# Reading a nanobody interface on FliS

The target is the flagellar protein FliS from Symmachiella: MPAADQYLETQVLTAPPEQLHMLVVDGALRFARLGVQALGEANYELSHESFSRSREFVNELINGLKADGDEAMVVNLQAVFGFVYRALVDADGERDAQAATDAIKILEQHRQTWVELMEKISSERPATSTPTPHHALLDEQESPSRSWVS

The starting nanobody is: QVQLQQSGGGLVQAGGSLRLSCAASGRTLDILVSGWFRQAPGKEREFVGGINWVGDSTTYADSVRGRFTISRDDAKATVYLQMNSLKPEDTAVYYCATSRRLLISTSEEDYDIWGQGTQVTVSS

Folding the sequences together gives this model.
Amino acid sequence: MPAADQYLETQVLTAPPEQLHMLVVDGALRFARLGVQALGEANYELSHESFSRSREFVNELINGLKADGDEAMVVNLQAVFGFVYRALVDADGERDAQAATDAIKILEQHRQTWVELMEKISSERPATSTPTPHHALLDEQESPSRSWVS
Amino acid sequence: QVQLQQSGGGLVQAGGSLRLSCAASGRTLDILVSGWFRQAPGKEREFVGGINWVGDSTTYADSVRGRFTISRDDAKATVYLQMNSLKPEDTAVYYCATSRRLLISTSEEDYDIWGQGTQVTVSS
């Protein structure tokens, strides 16, 4: 089974969406890095397979974006991941290690932004789940997507 | 095309420790998750723990949490199960298995390739 098919099944099943997103970004990074390493070793079969696997993960990042009220963020991320996808196509088809390195840099920057976003959401959310009922209702400005539980 | 070779195991006194190894060969690029299962005499095979090769996550069955640790060595394509504070009820054949799924599963049917099994016997 391709990783993309497993990713789609996993999104339907159990893990929180933000954790699934992180795993998909990390999958795209792992295989893009393997592709660059394989190019450096002139292992073109492994390079092709690795870049193909990385593109499957990037495609899942694109397909996982849904318009639900933050259209500007979705459009921006689609453009970013679209660029990454095309760079990985060039890395594979042109054997262009620089294109792959550019894609990796962008994915790394996105990963860091996502970590910081999740850290911010986590620090705002724990106050509403404390045993002190004093703040619970006022702090339920639902940061999480409505599709999660609510 | 993935092949798993297990090693380690044996007889140990209660309270002791053992480390099991599971070395993968062949198309190891296909491995996204590795899991450990065990089967005690007369019982069904049960999940022990798992590790993700893409991220940093591990998961453990409640019965072993805090006593068992799973780690991996990417260069050797090898997964380890460090078992501490062993109890007689840990006596079982231990199996490693791999999956192409992105998330760790507790269901053995989600694992494609299985190791040969390693006997662990914990005497009281």
């Amino acid at each position: 089974m391709p990783a993309a098919d497993q990713y789609l099944e996993t999104q339907v099943l159990t893990a929180p969406p933000e954790q699934l997103h992180m795993l998909v970004v990390d999958g795209a990074l792992r295989f893009a890095r393997l592709g660059v390493q394989a190019l450096g070793e002139a292992n073109y079969e492994l390079s092709h397979e690795s870049f193909s696997r990385s593109r499957e993960f990037v495609n899942e990042l694109i397909n996982g974006l849904k318009a639900d009220g933050d259209e500007a963020m979705v459009v921006n991320l689609q453009a970013v991941f679209g660029f990454v996808y095309r760079a990985l196509v060039d890395a594979d088809g042109e054997r262009d290690a620089q294109a792959a390195t550019d894609a990796i840099k962008i994915l790394e920057q996105h990963r860091q932004t996502w970590v910081e976003l999740m850290e911010k959401i986590s620090s705002e959310r724990p106050a509403t789940s404390t045993p002190t009922p004093h703040h619970a209702l006022l702090d339920e400005q639902e940061s999480p997507s409505r599709s999660w539980v609510s | 095309q993935v092949q798993l070779q297990q090693s380690g195991g044996g007889l140990v006194q209660a309270g002791g420790s053992l480390r099991l190894s599971c070395a993968a060969s062949g198309r190891t690029l296909d491995i996204l998750v590795s899991g450990w299962f065990r089967q005690a005499p007369g019982k069904e095979r049960e999940f022990v723990g798992g590790i993700n090769w893409v991220g940093d996550s591990t998961t453990y069955a409640d019965s072993v949490r805090g006593r068992f640790t799973i780690s991996r060595d990417d260069a050797k394509a090898t997964v380890y199960l460090q078992m501490n504070s062993l109890k007689p009820e840990d006596t079982a054949v231990y199996y490693c298995a791999t999956s192409r799924r992105l998330l760790i599963s507790t269901s053995e049917e989600d694992y494609d390739i299985w190791g040969q099994g390693t006997q662990v016997t914990v005497s009281s």

The site is mostly helical, with hydrophobic target residues such as L20, L23, V24, F31, L46 and F57 alongside charged D26, R30, E49 and R53. Numbering is sequential along each chain, without an antibody scheme. Every structure and every gain, loss or tie here is computed rather than measured.

The starting design, our first running best, has no reliable docking model.

## G to N at position 55, R to V at position 100

What do these CDR2 and CDR3 replacements do?

Result: The variant is predicted to bind far better and becomes the running best. A defined pose emerges, with binder N55 packing against target D26 and donating a hydrogen bond, which glycine has no side chain to offer. Binder V100 only grazes the target's tail. Neither replacement can be credited alone.

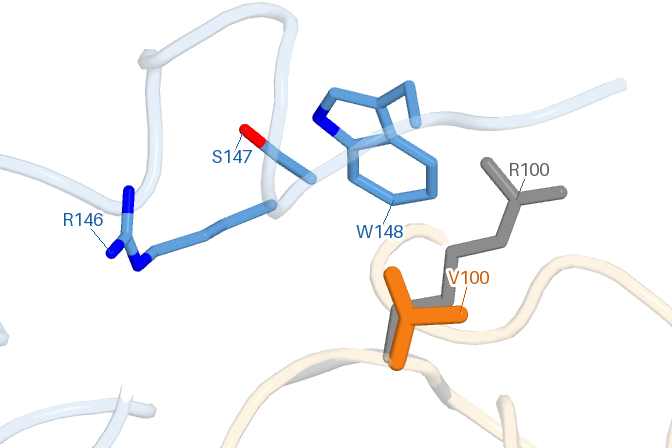
R to V at position 100 near target R146, S147 and W148, with the old binder overlaid on the new pose (old side chain gray, new orange, target blue). The close-ups each come from a single predicted structure, whose polar contacts are dashed; the description keeps to bonds found in a majority of the models.

## L to S at position 32, I to F at position 104

Can CDR1 turn more polar while CDR3 gains a ring?

Result: The pair is predicted to be strongly deleterious. Binder L32 rests against target F31 and F57, while I104 has no lasting contact. The pose becomes uncertain, plausibly because serine cannot cover those aromatic rings.

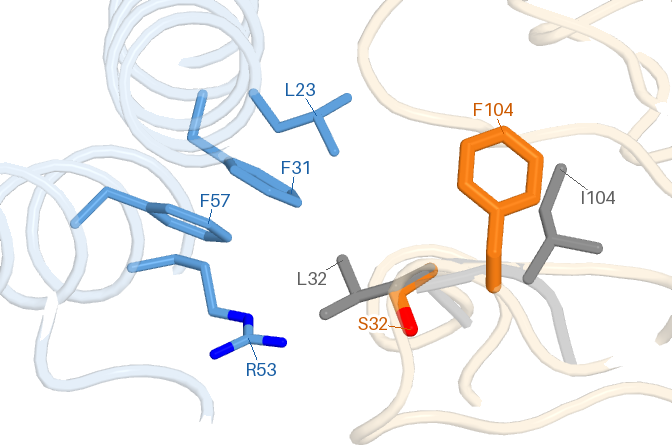
Replacements at 32 and 104, overlaid on the earlier pose near target F31 and F57.

## N to H at position 52, E to S at position 108

What follows from a CDR2 histidine and one less CDR3 charge?

Result: This is predicted to improve binding, and both replacements are kept. Binder H52 packs against target L23, which asparagine only brushes; the ring probably offers a broader surface. Position 108 has no steady contact either way. Binder V54 shifts from target R30 to L23, and binder L103 leaves target A15.

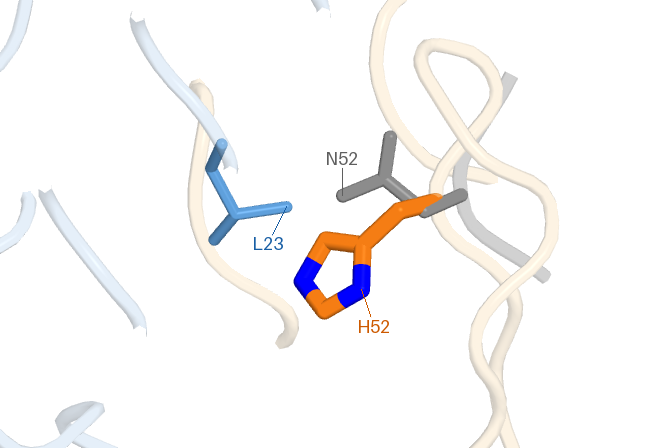
N to H at position 52 beside target L23.

## D to N at position 30, V to L at position 100

How do two conservative replacements fare?

Result: They are computed to be highly unfavorable, and no dependable pose remains. Binder D30 forms a salt bridge with target R53 that neutral asparagine cannot reproduce. That seems the likelier cause, since binder V100 hardly meets the target.

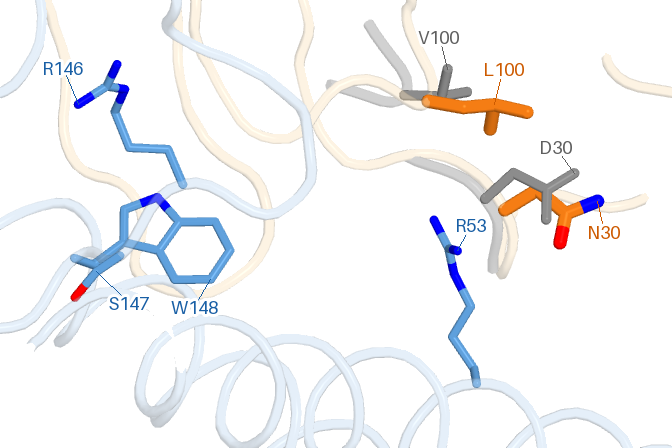
Replacements at 30 and 100 near target R53, S147 and W148.

## S to L at position 105, D to E at position 110

Does CDR3 accept larger side chains here?

Result: The variant is predicted to bind much worse. Binder S105 skims target Q11 and L13, but neither new residue holds a contact. The shifted pose costs CDR1 its R27 salt bridge to target E49, plus L29's packing on target L46 and backbone hydrogen bond to target R53. The local contacts do not explain the shift.

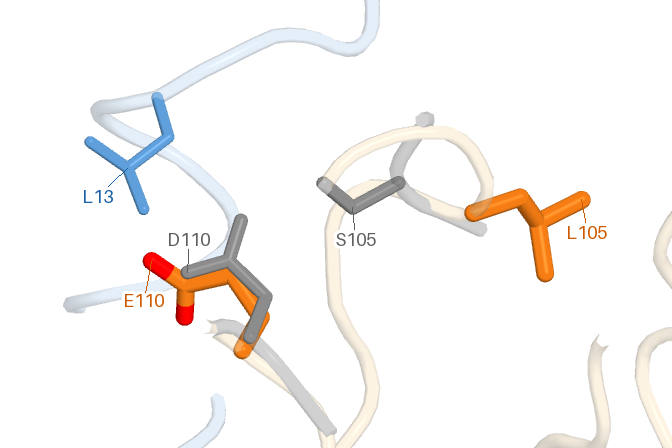
Replacements at 105 and 110 near target L13, with the old binder overlaid on the new pose.

## S to G at position 57, S to N at position 105

What happens when two serines change?

Result: The pair is predicted to be neutral and is not kept. Binder position 57 loses a faint touch on target L23, N105 still grazes target L13, and binder V54 regains target R30. Neither serine appears essential.

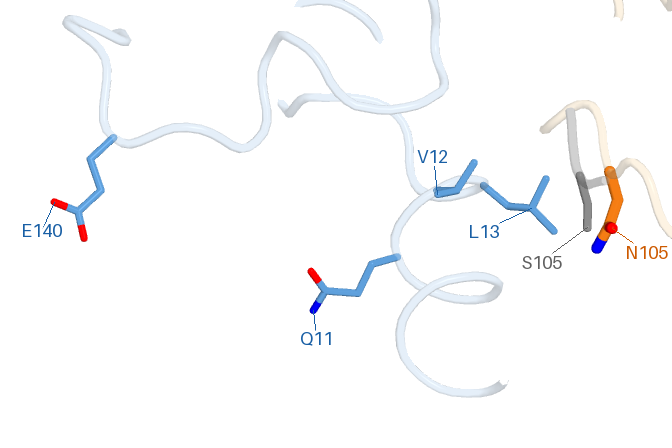
S to N at position 105 near target Q11 and L13.

## N to L at position 55, R to N at position 101

How does swapping side-chain character in both loops play out?

Result: This is predicted to impair binding severely, leaving the pose unresolved. Leucine cannot supply binder N55's hydrogen bond to target D26 and would put a nonpolar group beside a carboxylate. Binder R101 has no persistent partner, so position 55 is the stronger suspect.

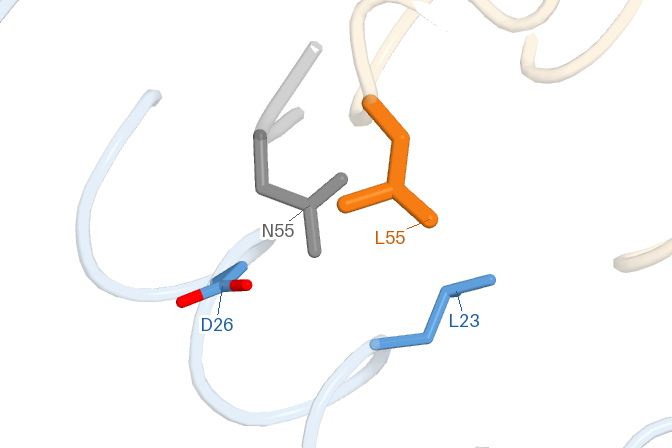
N to L at position 55 near target L23 and D26.

## D to I at position 30, L to A at position 102

What about a hydrophobic residue in CDR1 and a smaller one in CDR3?

Result: The variant is predicted to bind far worse, with no reliable pose. Isoleucine cannot pair with target R53 as binder D30 does, and alanine probably falls short of target L23 and F57, where binder L102 packs. Either loss might suffice.

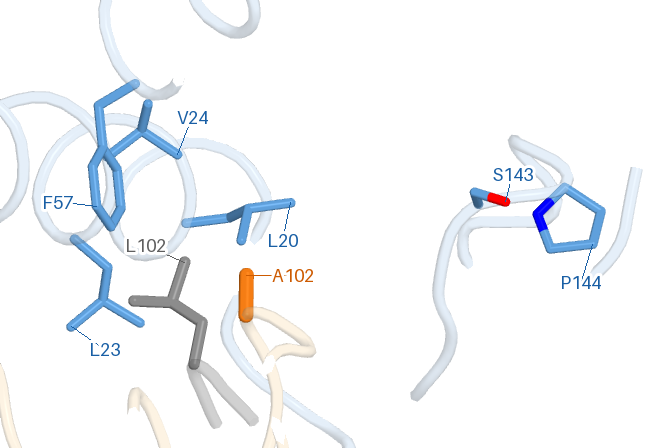
L to A at position 102 near target L23, V24 and F57.

## R to F at position 27, W to V at position 53

Can an aromatic ring be added in CDR1 and removed from CDR2?

Result: The combination is computed to be very unfavorable. Binder R27's salt bridge with target E49 dwindles to a glancing contact from uncharged phenylalanine, and binder L29 loses its hold on target L46 and R53. Binder position 53 brushes target R30 before and after, so the lost charge is the more evident explanation.

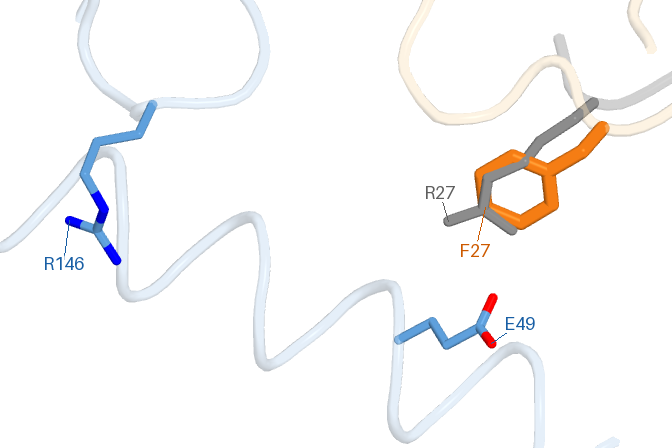
R to F at position 27 near target E49.

## W to Y at position 53, L to F at position 102

Do different aromatic side chains suit these positions?

Result: They are predicted to be strongly deleterious, and docking becomes uncertain. Binder W53 only skims target R30, whereas L102 sits against target L23 and F57. A rigid ring may fit there poorly. Alongside the alanine variant, this suggests a preference for leucine's shape, though neither test isolates it.

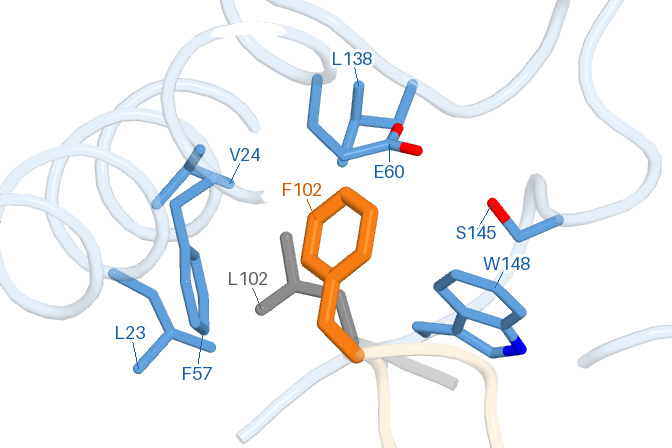
L to F at position 102 near target L23, V24 and F57.

## L to F at position 32, S to H at position 57

What do two added rings bring?

Result: The variant is predicted to bind much worse and lacks a trustworthy pose. Phenylalanine might disturb binder L32's fit against target F31 and F57, or histidine might crowd target L23, which binder S57 just reaches.

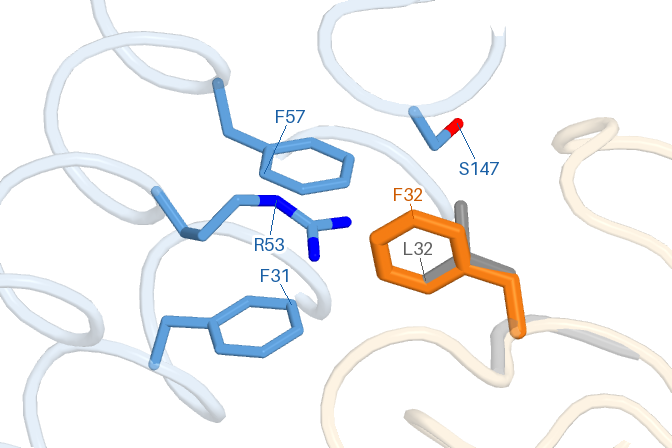
L to F at position 32, overlaid on the earlier pose near target F31 and F57.

## W to L at position 53, S to E at position 107

How do a CDR2 leucine and a CDR3 acid behave together?

Result: They are predicted to impair binding. Binder position 53 still brushes target R30, while 107 loses its light touch on target Q11. The pose moves, breaking binder L29's backbone hydrogen bond to target R53 and framework D74's salt bridge with target R30. These indirect losses may explain the decline.

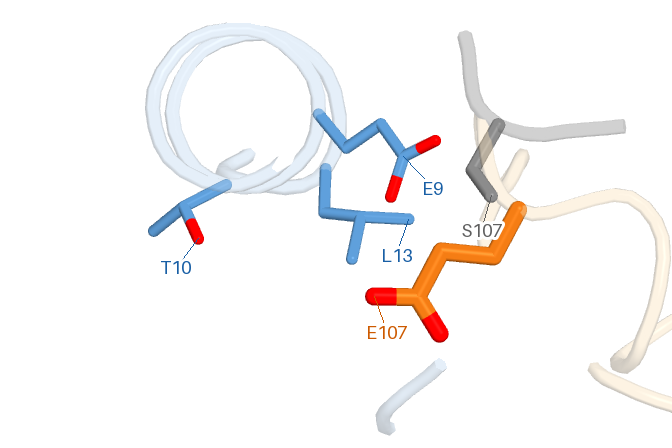
S to E at position 107 near target E9, T10 and L13.

## V to S at position 33, S to P at position 105

What comes of a CDR1 serine and a CDR3 proline?

Result: The pair is predicted to be beneficial and joins the running best. Neither new residue steadily contacts the target, and position 105 gives up grazing target Q11 and L13. In the adjusted pose, however, binder V54 packs against target R30 and binder L102 adds target V24. Proline may shape the loop, but its effect is inseparable from serine's.

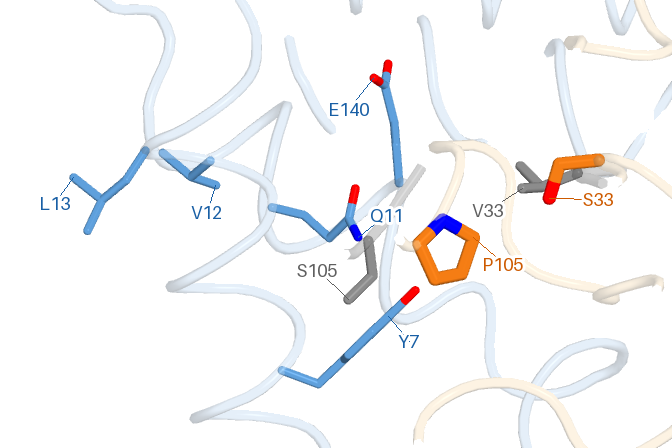
Replacements at 33 and 105, with target Y7, Q11 and L13.

## L to A at position 103, I to R at position 104

What if CDR3 becomes less hydrophobic?

Result: This is computed to be unfavorable. Binder R104 reaches target T14, where isoleucine has no stable contact. But A103 loses leucine's packing on target L20, and binder L102 leaves target V24 and F57. The new contact apparently cannot repay the lost hydrophobic burial.

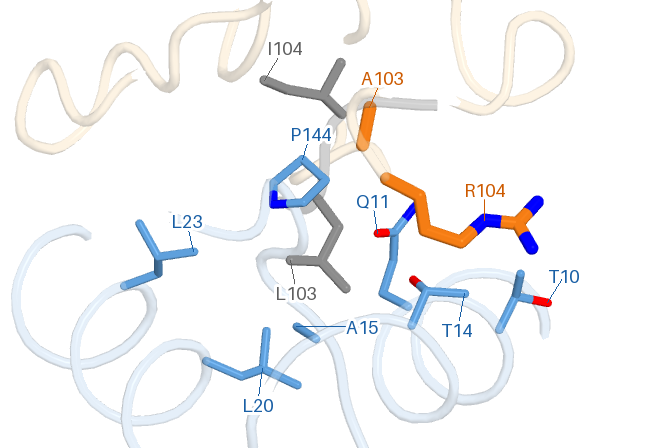
Replacements at 103 and 104 near target T14, L20 and L23.

## L to F at position 32, R to W at position 101

Does phenylalanine at 32 behave differently with another partner?

Result: The variant is predicted to bind worse, though it keeps a pose. Binder F32 retains target F31 and F57 and adds A4 and R53, so the ring can be accommodated. Binder W101, unlike arginine, packs on target Y7, Q11 and W148, and its neighbors hydrogen-bond to Q11 through the backbone. Yet binder V54, L102 and L103 lose target R30, V24 and L20, respectively, which may matter more.

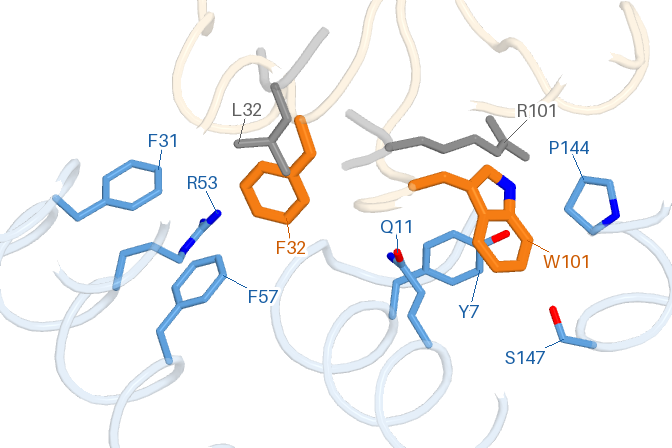
Replacements at 32 and 101 near target Y7, Q11, F31 and F57.

## L to D at position 29, L to F at position 32

How does CDR1 respond when both leucines change?

Result: This is predicted to be severely deleterious, with no settled pose. Binder L29 packs against target F31, L46 and E49, so aspartate would put charge against hydrophobic surface and near another acid. That probably adds to any cost of disturbing binder L32's fit on target F31 and F57.

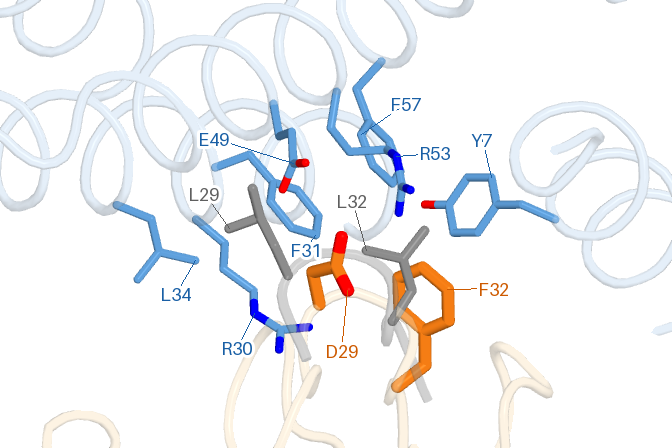
Replacements at 29 and 32 near target F31, E49 and F57.

## The design and its interface

The overall best carries S33, H52, N55, V100, P105 and S108. It is predicted to bind far better than the start, with a confidently modelled interface: QVQLQQSGGGLVQAGGSLRLSCAASGRTLDILSSGWFRQAPGKEREFVGGIHWVNDSTTYADSVRGRFTISRDDAKATVYLQMNSLKPEDTAVYYCATSVRLLIPTSSEDYDIWGQGTQVTVSS

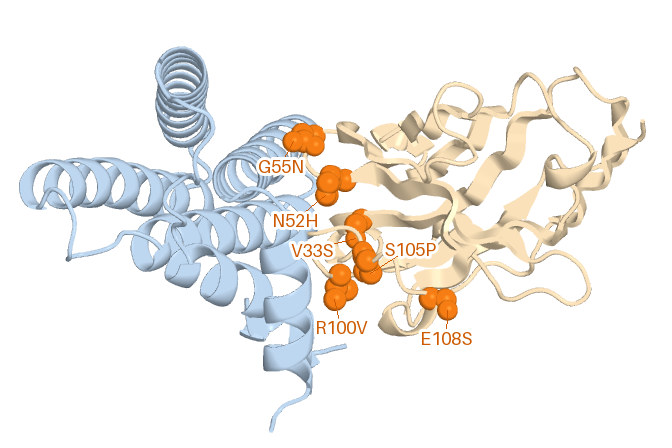
The final complex, with the target pale blue, the binder pale orange and changed side chains as orange spheres.

What does this target want? The predictions favor leucines at binder positions 29 and 32, covering target F31, L46 and F57, and at 102 and 103, covering target L20, L23, V24 and F57. In CDR2, they favor H52 and V54 against target L23, with N55 hydrogen-bonding to target D26.

Charge partners complete the interface: binder R27 with target E49, and binder D74 with target R30, although binder R72 brings a like charge nearby. Binder W53 hydrogen-bonds to target R30 through the backbone. Keeping W53 and D30 is prudent, since every variant replacing either is predicted to bind worse, although D30's earlier salt bridge is not among the final contacts.

Because replacements come in pairs, these preferences are inferences. The predictions argue against shrinking, enlarging or charging the leucines, removing polar partners, or gaining peripheral contacts at the expense of the central hydrophobic packing.